Client: The target is a rhamnosyltransferase from Alphaproteobacteria, possibly one domain of it: MQDERRRRLAAVLLTSDPLLKVERALAGVETTDIDGQAEGRDSDPADLDPWPLPARRARPPLLDPADMPKRGSGSDRGRAALLHAIAHIEINAIDLAADMAGRFTPTLPAADRQAFLDDWTAVMMDEARHFRLLTERLVAYGVSYGDLPAHSGLFDAALRTRDDVAARLAVAPLVLEARGLDVTPAMINRLRRAGDTESARVLEEIYEDEIGHVAAGVRWFERVCAHRGLAPATAFRDLVAAYYGPGLKKPFNQEGRRRSGFPVTWYDAPELQKSFTTSS

The starting minibinder is: MKKEKEREEIIKKIFEEFKKELIKEGEGLSDEELEKLYIKLDNKYFDEMVETFIAMGLPDEELGDQYMKLDEKFDEFYKEEFEKIRKKRK

This is the structural model for those sequences.
């Protein structure tokens, strides 16, 4: 049962085509009896040991500032570029959640494995749904996913934390996803000011789901710390210092983090605020 | 460091263009018409900055931080430059 679910997660990771990846990620919700299904038999060649890395995608070329198109008129291309960049983040977030679930479930105590697998599979499915919502909005701008420049370091974060579930939890949900709570409200506000209420509504849905994702990160980080006899606040700060070089940037959305159950004493600490602050 | 300096220079250039267009196109407008023009140009130039930064290779995980920074700068421009322009027309 758990091995079949992990094979489905590996299939998601190994899928390079974005639309097929999303379909495979969402099929886990729409499929009810994994034990009775032989759906993975043709794709069963995935070896669960060692656990795979996500399939790489070609990155769009970067533009030199000198080669930037000259402005001749106003444009909504900045909103399309924003939505495209968020879609790119979401498809990489599918991989991070699938990798969390598949890589780390067997490293946990047996009593925790089912709940861990369930929680992070649900996160993966949320990210897939978010990607679909964003790509549907891109159609309204005459853009398909992949048409615009995008660049992400989320794969590198996965590599750095691949050997320690506590490090992965500290960095992926509790730094990267939690930063999403800090920054998304400005995006929602700007989309509404520009009259794109449909895209604003999509980002509001993403924002609300991110609260739940950060909450899952907090719960599992606490549980892993308890198993290790570690104080979560100290462990969080040590792991962020060790695995996340940029450090944490202000301002924090304390209300969103409070709704997630993310204690302020973990993230609002002087030792985590290096010389690269966001205030200027 | 070098990329941040380039972004700051682009921000300054675009705000100069924004101010010039606002003054030119705002000449003779009522206060209500000027406010509508401001909103239109604010959206236009904000979108231009976001598109430019992404095309120049702004990493996706840094997008939100830069977006908040730009939003703050546009709020400052409203309070410090647009308000002055509106008051001087009286």
């Amino acid at each position: 049962m758990q091995d079949e679910r992990r094979r489905r997660l590996a299939a998601v990771l190994l899928t390079s085509d974005p639309l097929l990846k999303v379909e495979r990620a969402l099929a886990g919700v729409e499929t009810t009896d994994i034990d009775g299904q032989a759906e993975g038999r043709d794709s069963d060649p995935a070896d669960l040991d060692p656990w795979p890395l996500p399939a790489r995608r070609a990155r769009p070329p970067l533009l030199d500032p000198a080669d930037m198109p000259k402005r001749g008129s106003g444009s909504d291309r900045g909103r399309a570029a924003l939505l495209h960049a968020i879609a790119h983040i979401e498809i990489n977030a599918i991989d991070l959640a699938a990798d969390m679930a598949g890589r780390f479930t067997p490293t946990l105590p047996a009593a925790d494995r089912q709940a861990f697998l369930d929680d992070w599979t649900a996160v993966m499915m949320d990210e897939a749904r978010h990607f679909r919502l964003l790509t549907e909005r891109l159609v309204a701008y005459g853009v398909s996913y992949g048409d615009l420049p995008a660049h992400s370091g989320l794969f590198d974060a996965a590599l750095r934390t691949r050997d320690d579930v506590a490090a992965r939890l500290a960095v992926a949900p509790l730094v990267l996803e939690a930063r999403g709570l800090d920054v998304t409200p400005a995006m929602i506000n700007r989309l509404r000011r520009a009259g794109d209420t449909e895209s604003a509504r999509v980002l509001e849905e993403i924002y609300e789901d991110e609260i739940g994702h950060v909450a899952a990160g907090v719960r599992w980080f606490e549980r892993v710390c308890a198993h290790r006899g570690l104080a979560p606040a100290t462990a969080f700060r040590d792991l962020v210092a060790a695995y996340y070089g940029p450090g944490l940037k202000k301002p924090f959305n304390q209300e969103g983090r409070r709704r997630s159950g993310f204690p302020v004493t973990w993230y609002d600490a002087p030792e985590l605020q290096k010389s690269f602050t966001t205030s200027s | 460091m070098k990329k941040e300096k380039e972004r700051e220079e682009i921000i300054k250039k675009i705000f100069e263009e924004f101010k010039k267009e606002l003054i030119k196109e705002g000449e003779g407008l009522s206060d209500e018409e000027l406010e509508k023009l401001y909103i239109k140009l604010d959206n236009k130039y904000f979108d231009e900055m976001v598109e430019t930064f992404i095309a120049m290779g702004l990493p996706d995980e840094e997008l939100g931080d830069q977006y908040m920074k730009l939003d703050e700068k546009f709020d400052e421009f409203y309070k410090e430059e647009f308000e002055k322009i509106r008051k001087k027309r009286k």

Consultant: Every structure and outcome here is a computed prediction, not an experimental measurement.

Client: Binder D42 forms salt bridges with target R190 and R193, A55 has no steady contact, and D60 hydrogen-bonds to the backbone of target H151. Is D42Y+A55W+D60T predicted to be deleterious to binding?

Consultant: Yes, it is predicted to be, so the start remains the baseline. W55 gains packing around target M68 and P149, and T60 keeps the backbone bonds. But Y42 trades both salt bridges for a hydrogen bond and packing with target R193, which may cost more.

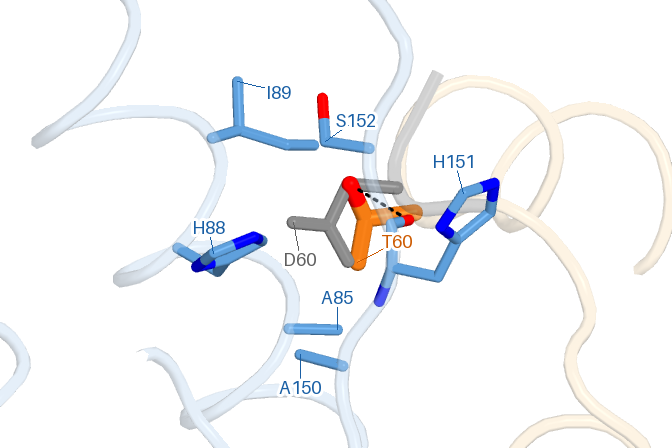
D60T near target H88, I89 and H151, with the old side chain gray, the new one orange and target residues blue. Throughout, dashed lines are the polar contacts of just the one model drawn; only those that persist from model to model count as bonds in the text.

Client: Binder E61 hydrogen-bonds to target G153, L63 rests against target L82 and M187, and D65 pairs with target R179 and K249. How would you characterise the impact of E61H+L63K+D65S on the bound state?

Consultant: It is predicted to be greatly destabilised. No reliable pose emerges, so I can only infer that losing the salt bridges and putting a charge against a hydrophobic patch is too costly.

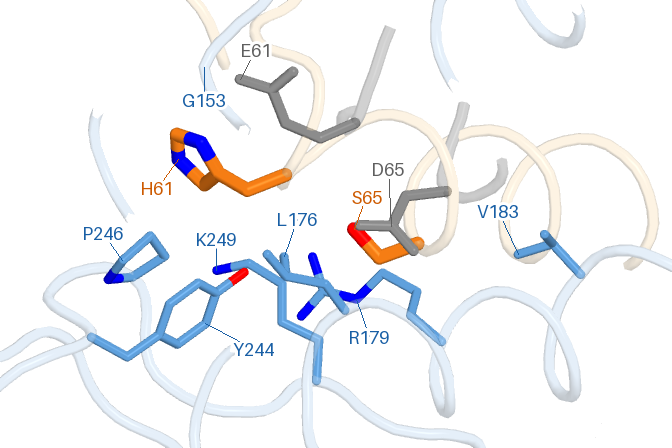
E61H and D65S with target G153, R179 and K249.

Client: Binder K44 has no steady contact, V50 grazes target G78 and L82, and G57 grazes target H151. What would you expect K44Q+V50L+G57S to do to binding strength?

Consultant: Probably nothing, and the baseline stays. L50 packs against target G78 and L82, and S57 against target L62, but binder D65 loses its bridge to target K249. Gains and losses may cancel.

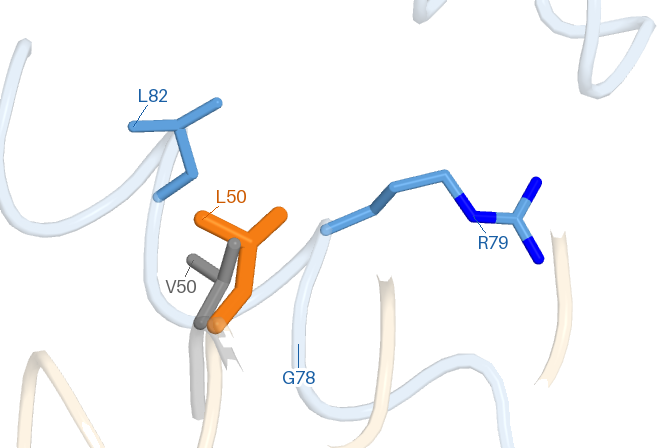
V50L with target G78, R79 and L82.

Client: Binder I54 lies against target A81, while E21 and D75 have no steady contacts. Relative to the baseline, would E21L+I54E+D75N be expected to raise or lower binding?

Consultant: The prediction is that it lowers it. E54 still meets target A81, and the other two remain out of contact. A carboxylate probably suits that small nonpolar surface poorly.

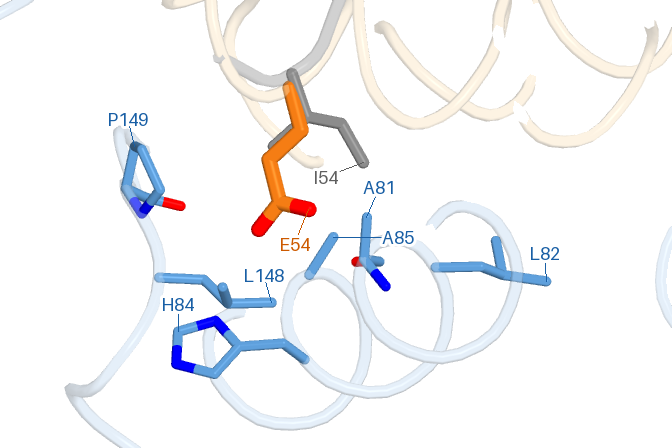
I54E with target A81, L82 and A85.

Client: Binder E6 has no steady contact, D42 bridges the two target arginines, and N43 touches target R193 and A194. Tell me whether E6W+D42H+N43R affects predicted binding.

Consultant: It seems to: predicted binding weakens sharply. W6 finds no partner, R43 keeps the old contacts, and H42 makes only a hydrogen bond to target R190. Removing an acid and adding a base beside arginines is the likely problem.

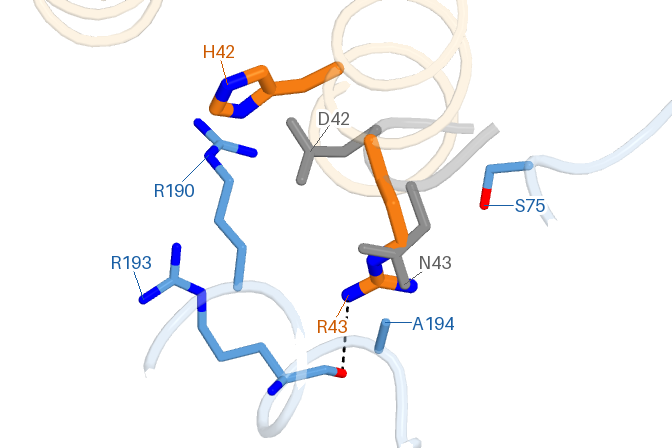
N43R and D42H with target R190, R193 and A194.

Client: Binder M1 has no steady contact, E61 bonds to the backbone of target G153, and M68 touches target V183. Is complex formation favoured or disfavoured by M1S+E61D+M68L?

Consultant: Favoured, in the prediction, and this mutant becomes the baseline. D61 nestles against target G153 and L154, L68 reaches target D182, V183 and P251, and S1 has no steady partner. Broader packing may explain the gain, though no single mutation can be credited.

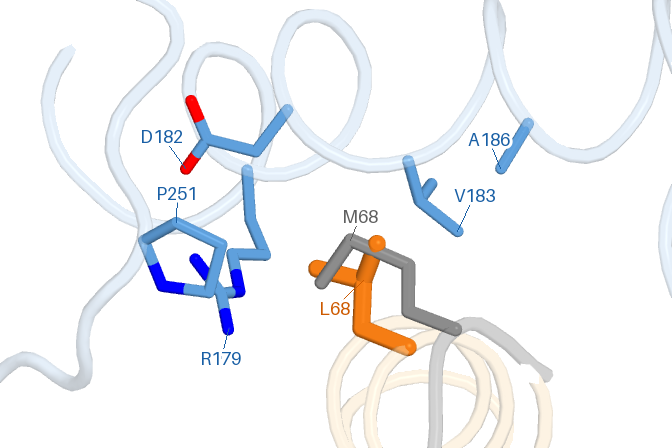
M68L with target D182, V183 and P251.

Client: Binder I39 and N43 now only brush target R193 and its surroundings, and L68 has those three partners. Is I39F+N43E+L68M deleterious?

Consultant: No, it is predicted to be neutral, so the baseline stands. F39 stays peripheral, E43 gains a salt bridge to target R79, and M68 keeps target V183 and P251. Either methionine serves about as well as leucine, or the new bridge compensates.

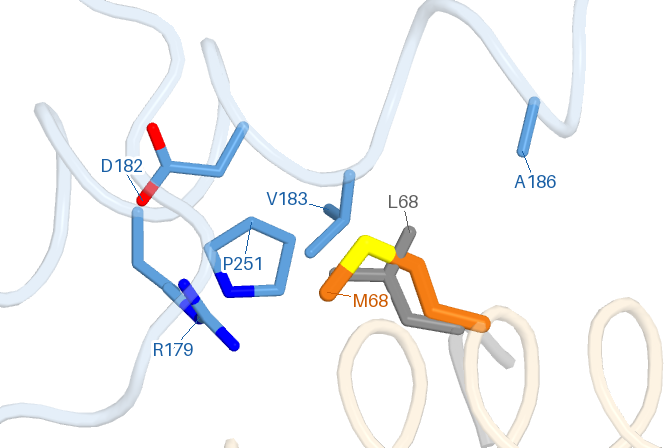
L68M with target D182, V183 and P251.

Client: Binder E51 packs against target R77 and A81, I54 against target A81 and A85, and K73 has no steady contact. What impact does E51D+I54K+K73L have on the bound state?

Consultant: It is severely destabilised in the model, with no dependable pose. Binder position 54 again carries a charge by the target's alanines, and the shorter D51 may also lose reach.

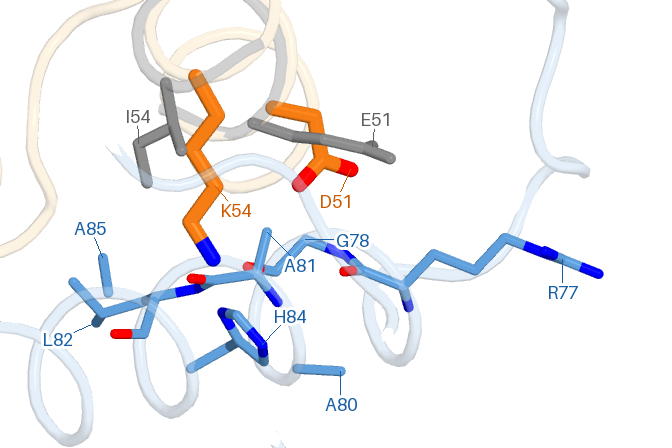
E51D and I54K, laid onto the baseline pose, with target R77, A81 and A85.

Client: Binder I10 grazes target P65, and I54 covers those alanines. Binder A55 touches target L63 and M68, sharing a backbone hydrogen bond with that leucine. What would you expect I10L+I54V+A55L to do to binding strength?

Consultant: Probably strengthen it, by the prediction, making this the new baseline. L55 keeps those contacts and adds target P149, V54 retains target A81, and L10 stays marginal. Binder M56 also gains contact with target M68. A better-filled hydrophobic patch is a plausible cause.

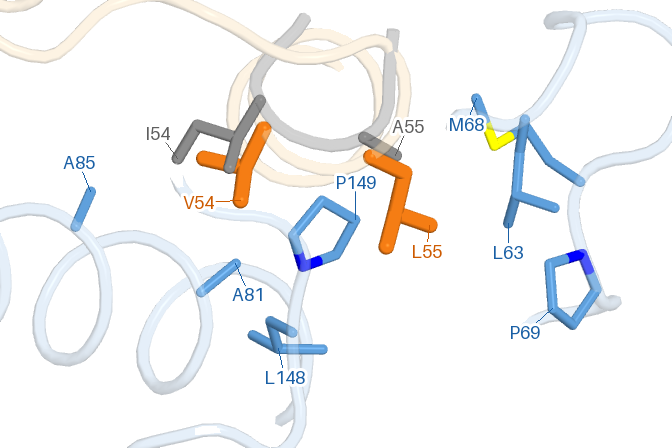
A55L and I54V with target L63, M68, A81 and P149.

Client: Binder E48 touches target R71, and L68 lies on target D182, V183 and P251. Binder D60 hydrogen-bonds to target N92 and the backbone of H151, G153 and L154. Would E48R+D60P+L68F be expected to raise or lower binding?

Consultant: Lower it, most likely, going by the model. R48 loses contact, F68 keeps only target P251, and P60 merely packs against target I89 and H151. Proline has neither a carboxylate nor a backbone NH, which would explain the vanished hydrogen bonds.

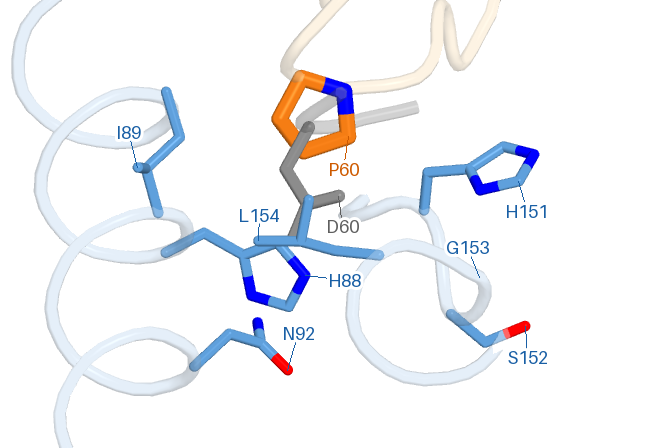
D60P with target I89, N92, H151 and G153.

Client: Binder E48 meets target R71, V50 meets target L82, and P59 meets target H151. Does E48D+V50A+P59A affect predicted binding?

Consultant: It seems to: modelled binding becomes much weaker. D48 loses its partner, A50 only skims target G78, and A59 hardly reaches target H151. All three side chains shrink, probably loosening the fit.

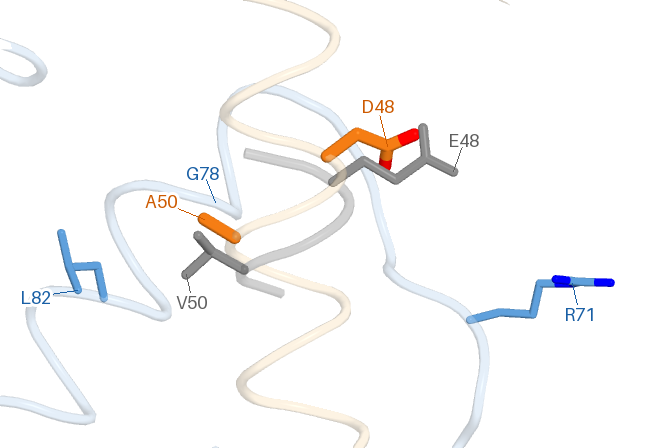
E48D and V50A with target R71, G78 and L82.

Client: Binder V50 sits on target L82, D65 bridges target R179 and K249, and L68 adjoins target D182, V183 and P251. Does V50I+D65E+L68E favour or disfavour complex formation?

Consultant: It is predicted to disfavour it. E65 keeps both bridges, but I50 makes only glancing contact and E68 retains just target V183. An acid may be unwelcome on a largely nonpolar patch beside target D182.

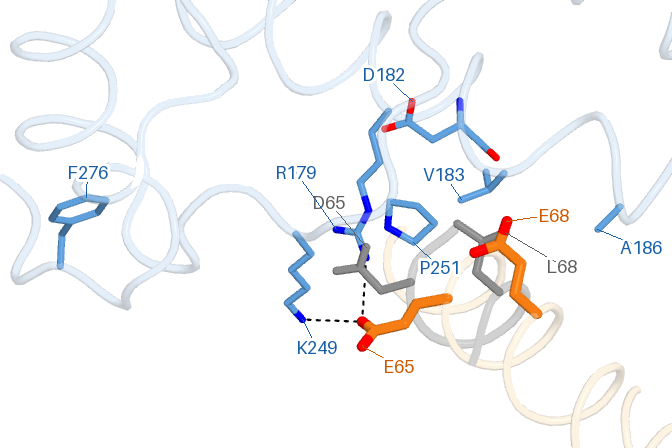
L68E and D65E with target R179, D182, V183 and K249.

Client: Binder E4 grazes target F276, L55 packs against target L63, M68 and P149, and G57 skims target L62 and H151. Is E4A+L55V+G57Y deleterious?

Consultant: Yes, strongly so in the prediction. The pose shifts: Y57 lands on target I86, I89, V183 and M187, V55 exchanges its partners for target P65, and A4 has none. The bulky ring may not fit the original arrangement.

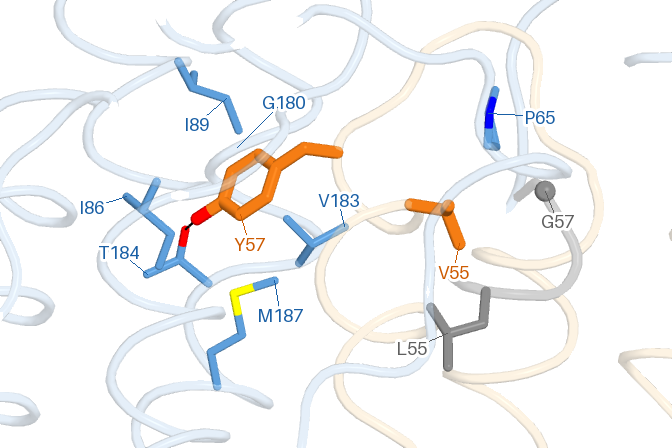
G57Y and L55V, with the binders superposed, beside target P65, I89 and M187.

Client: Binder E4 brushes target F276, F46 lies along target R190, and D61 touches target G153 and L154. How would you characterise the bound state with E4D+F46Y+D61L?

Consultant: Destabilised, according to the model. D4 has no steady contact, Y46 keeps target R190, and L61 adds target A157. Yet binder D60 loses its hydrogen bond to target N92, so the extra packing may disturb a valuable neighbour.

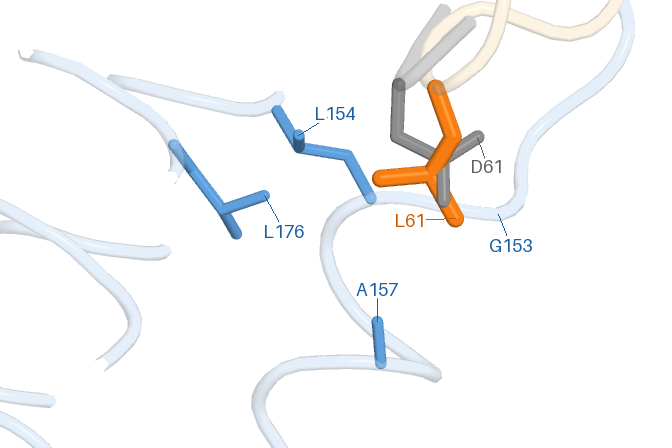
D61L with target G153, L154 and A157.

Client: Binder L63 packs against target A85, I89 and M187, Y67 against target L82, V183, A186 and M187, and F74 grazes target R190. What do you expect from L63D+Y67W+F74M?

Consultant: Far weaker predicted binding. The binder repositions, with D63 forming a salt bridge to target K249, W67 keeping only target L82 and M187, and M74 meeting target R190. As with lysine earlier, a charge at binder position 63 seems incompatible with the hydrophobic site.

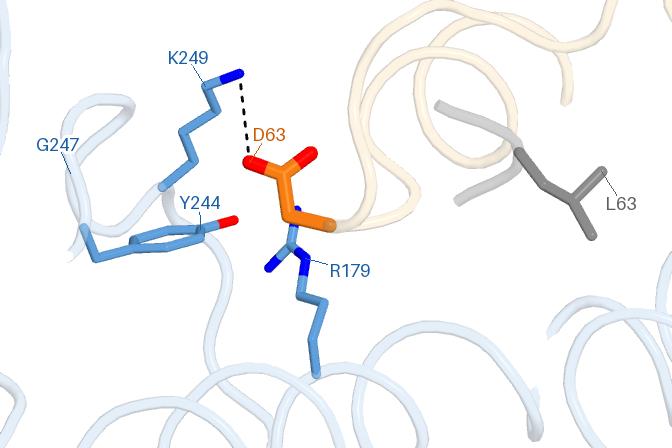
L63D, with the binders superposed, beside target R179, Y244 and K249.

Client: Binder S1 grazes target S279, K5 has no steady contact, and G57 skims target L62 and H151. Would S1K+K5S+G57L be expected to raise or lower binding?

Consultant: It is predicted to lower it greatly. K1 and S5 find no partners. In a shifted pose, L57 occupies target A85, I89 and M187, the baseline partners of binder L63. Since serine appeared tolerable and tyrosine did not, this loop position probably needs to stay small.

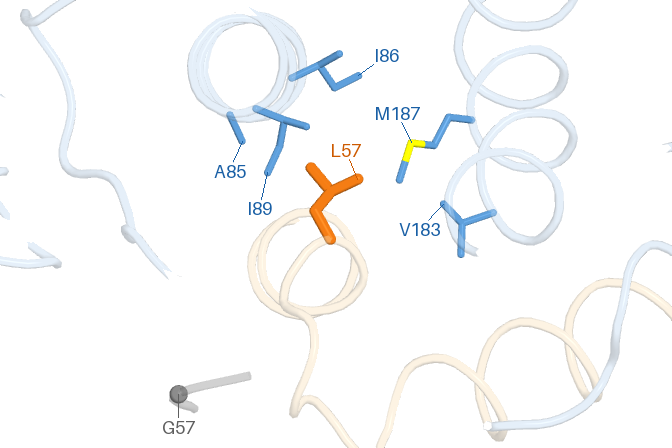
G57L, with the binders superposed, beside target A85, I89 and M187.

Client: Binder S1 brushes target S279, D42 bridges target R190 and R193, and L55 contacts target L63, M68 and P149. Tell me whether S1M+D42K+L55K affects modelled binding.

Consultant: It seems to: predicted binding weakens. M1 has no steady contact, K42 loses both bridges, and K55 gives up target P149 while approaching target R77. Both lysines probably suffer from facing arginines.

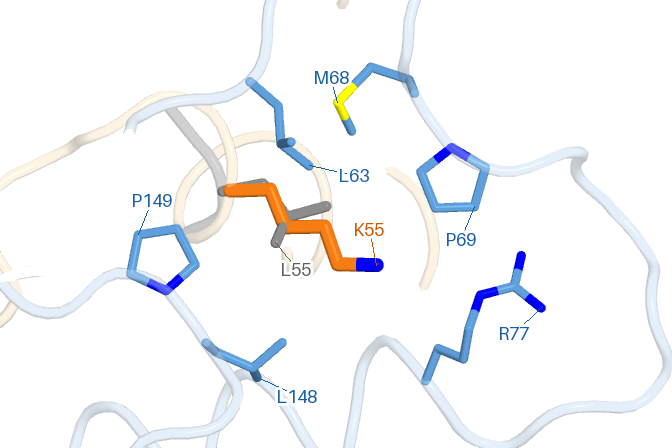
L55K with target L63, M68, R77 and P149.

Client: Which design comes out best overall?

Consultant: The one carrying M1S+E61D+M68L and I10L+I54V+A55L, whose interface is confidently predicted: SKKEKEREELIKKIFEEFKKELIKEGEGLSDEELEKLYIKLDNKYFDEMVETFVLMGLPDDELGDQYLKLDEKFDEFYKEEFEKIRKKRK

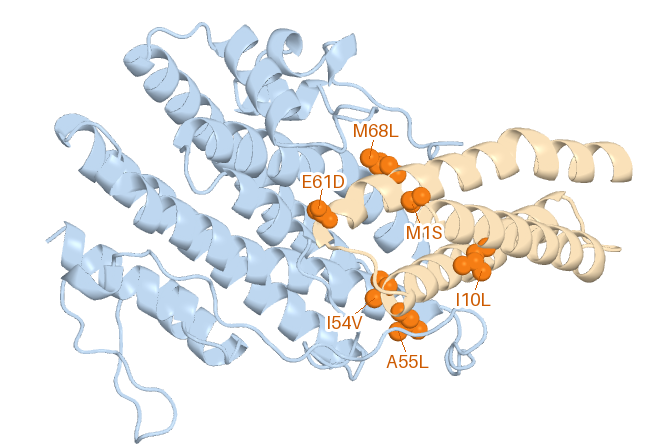
The whole final complex, with the target pale blue, the binder pale orange and side chains that differ from the start as orange spheres.

Client: What does this target want from a binder?

Consultant: The predictions favour a hydrophobic centre ringed by acids, although the mutations come in groups, so individual preferences are inferred. Binder L63 and Y67 cover the target surface around L82, I89, V183 and M187. Medium-sized nonpolar residues suit the other packing positions: valine or leucine at 50, valine or isoleucine at 54, leucine at 55, and leucine or methionine at 68.

Around them, binder D42 and D71 pair with target R190, D47 with target R79, E51 with target R71 and R77, and D65 with target R179 and K249. Binder D60 anchors a hydrogen-bond network at target N92 and the H151 to L154 backbone, with P59 and D61 packing alongside.

The predictions argue against charges at binder positions 54, 55, 63 and 68, losing the acid at 42, replacing D60, trimming 48, 50 and 59 together, and bulk at 57. New contacts are not enough if they displace the ones that hold the pose.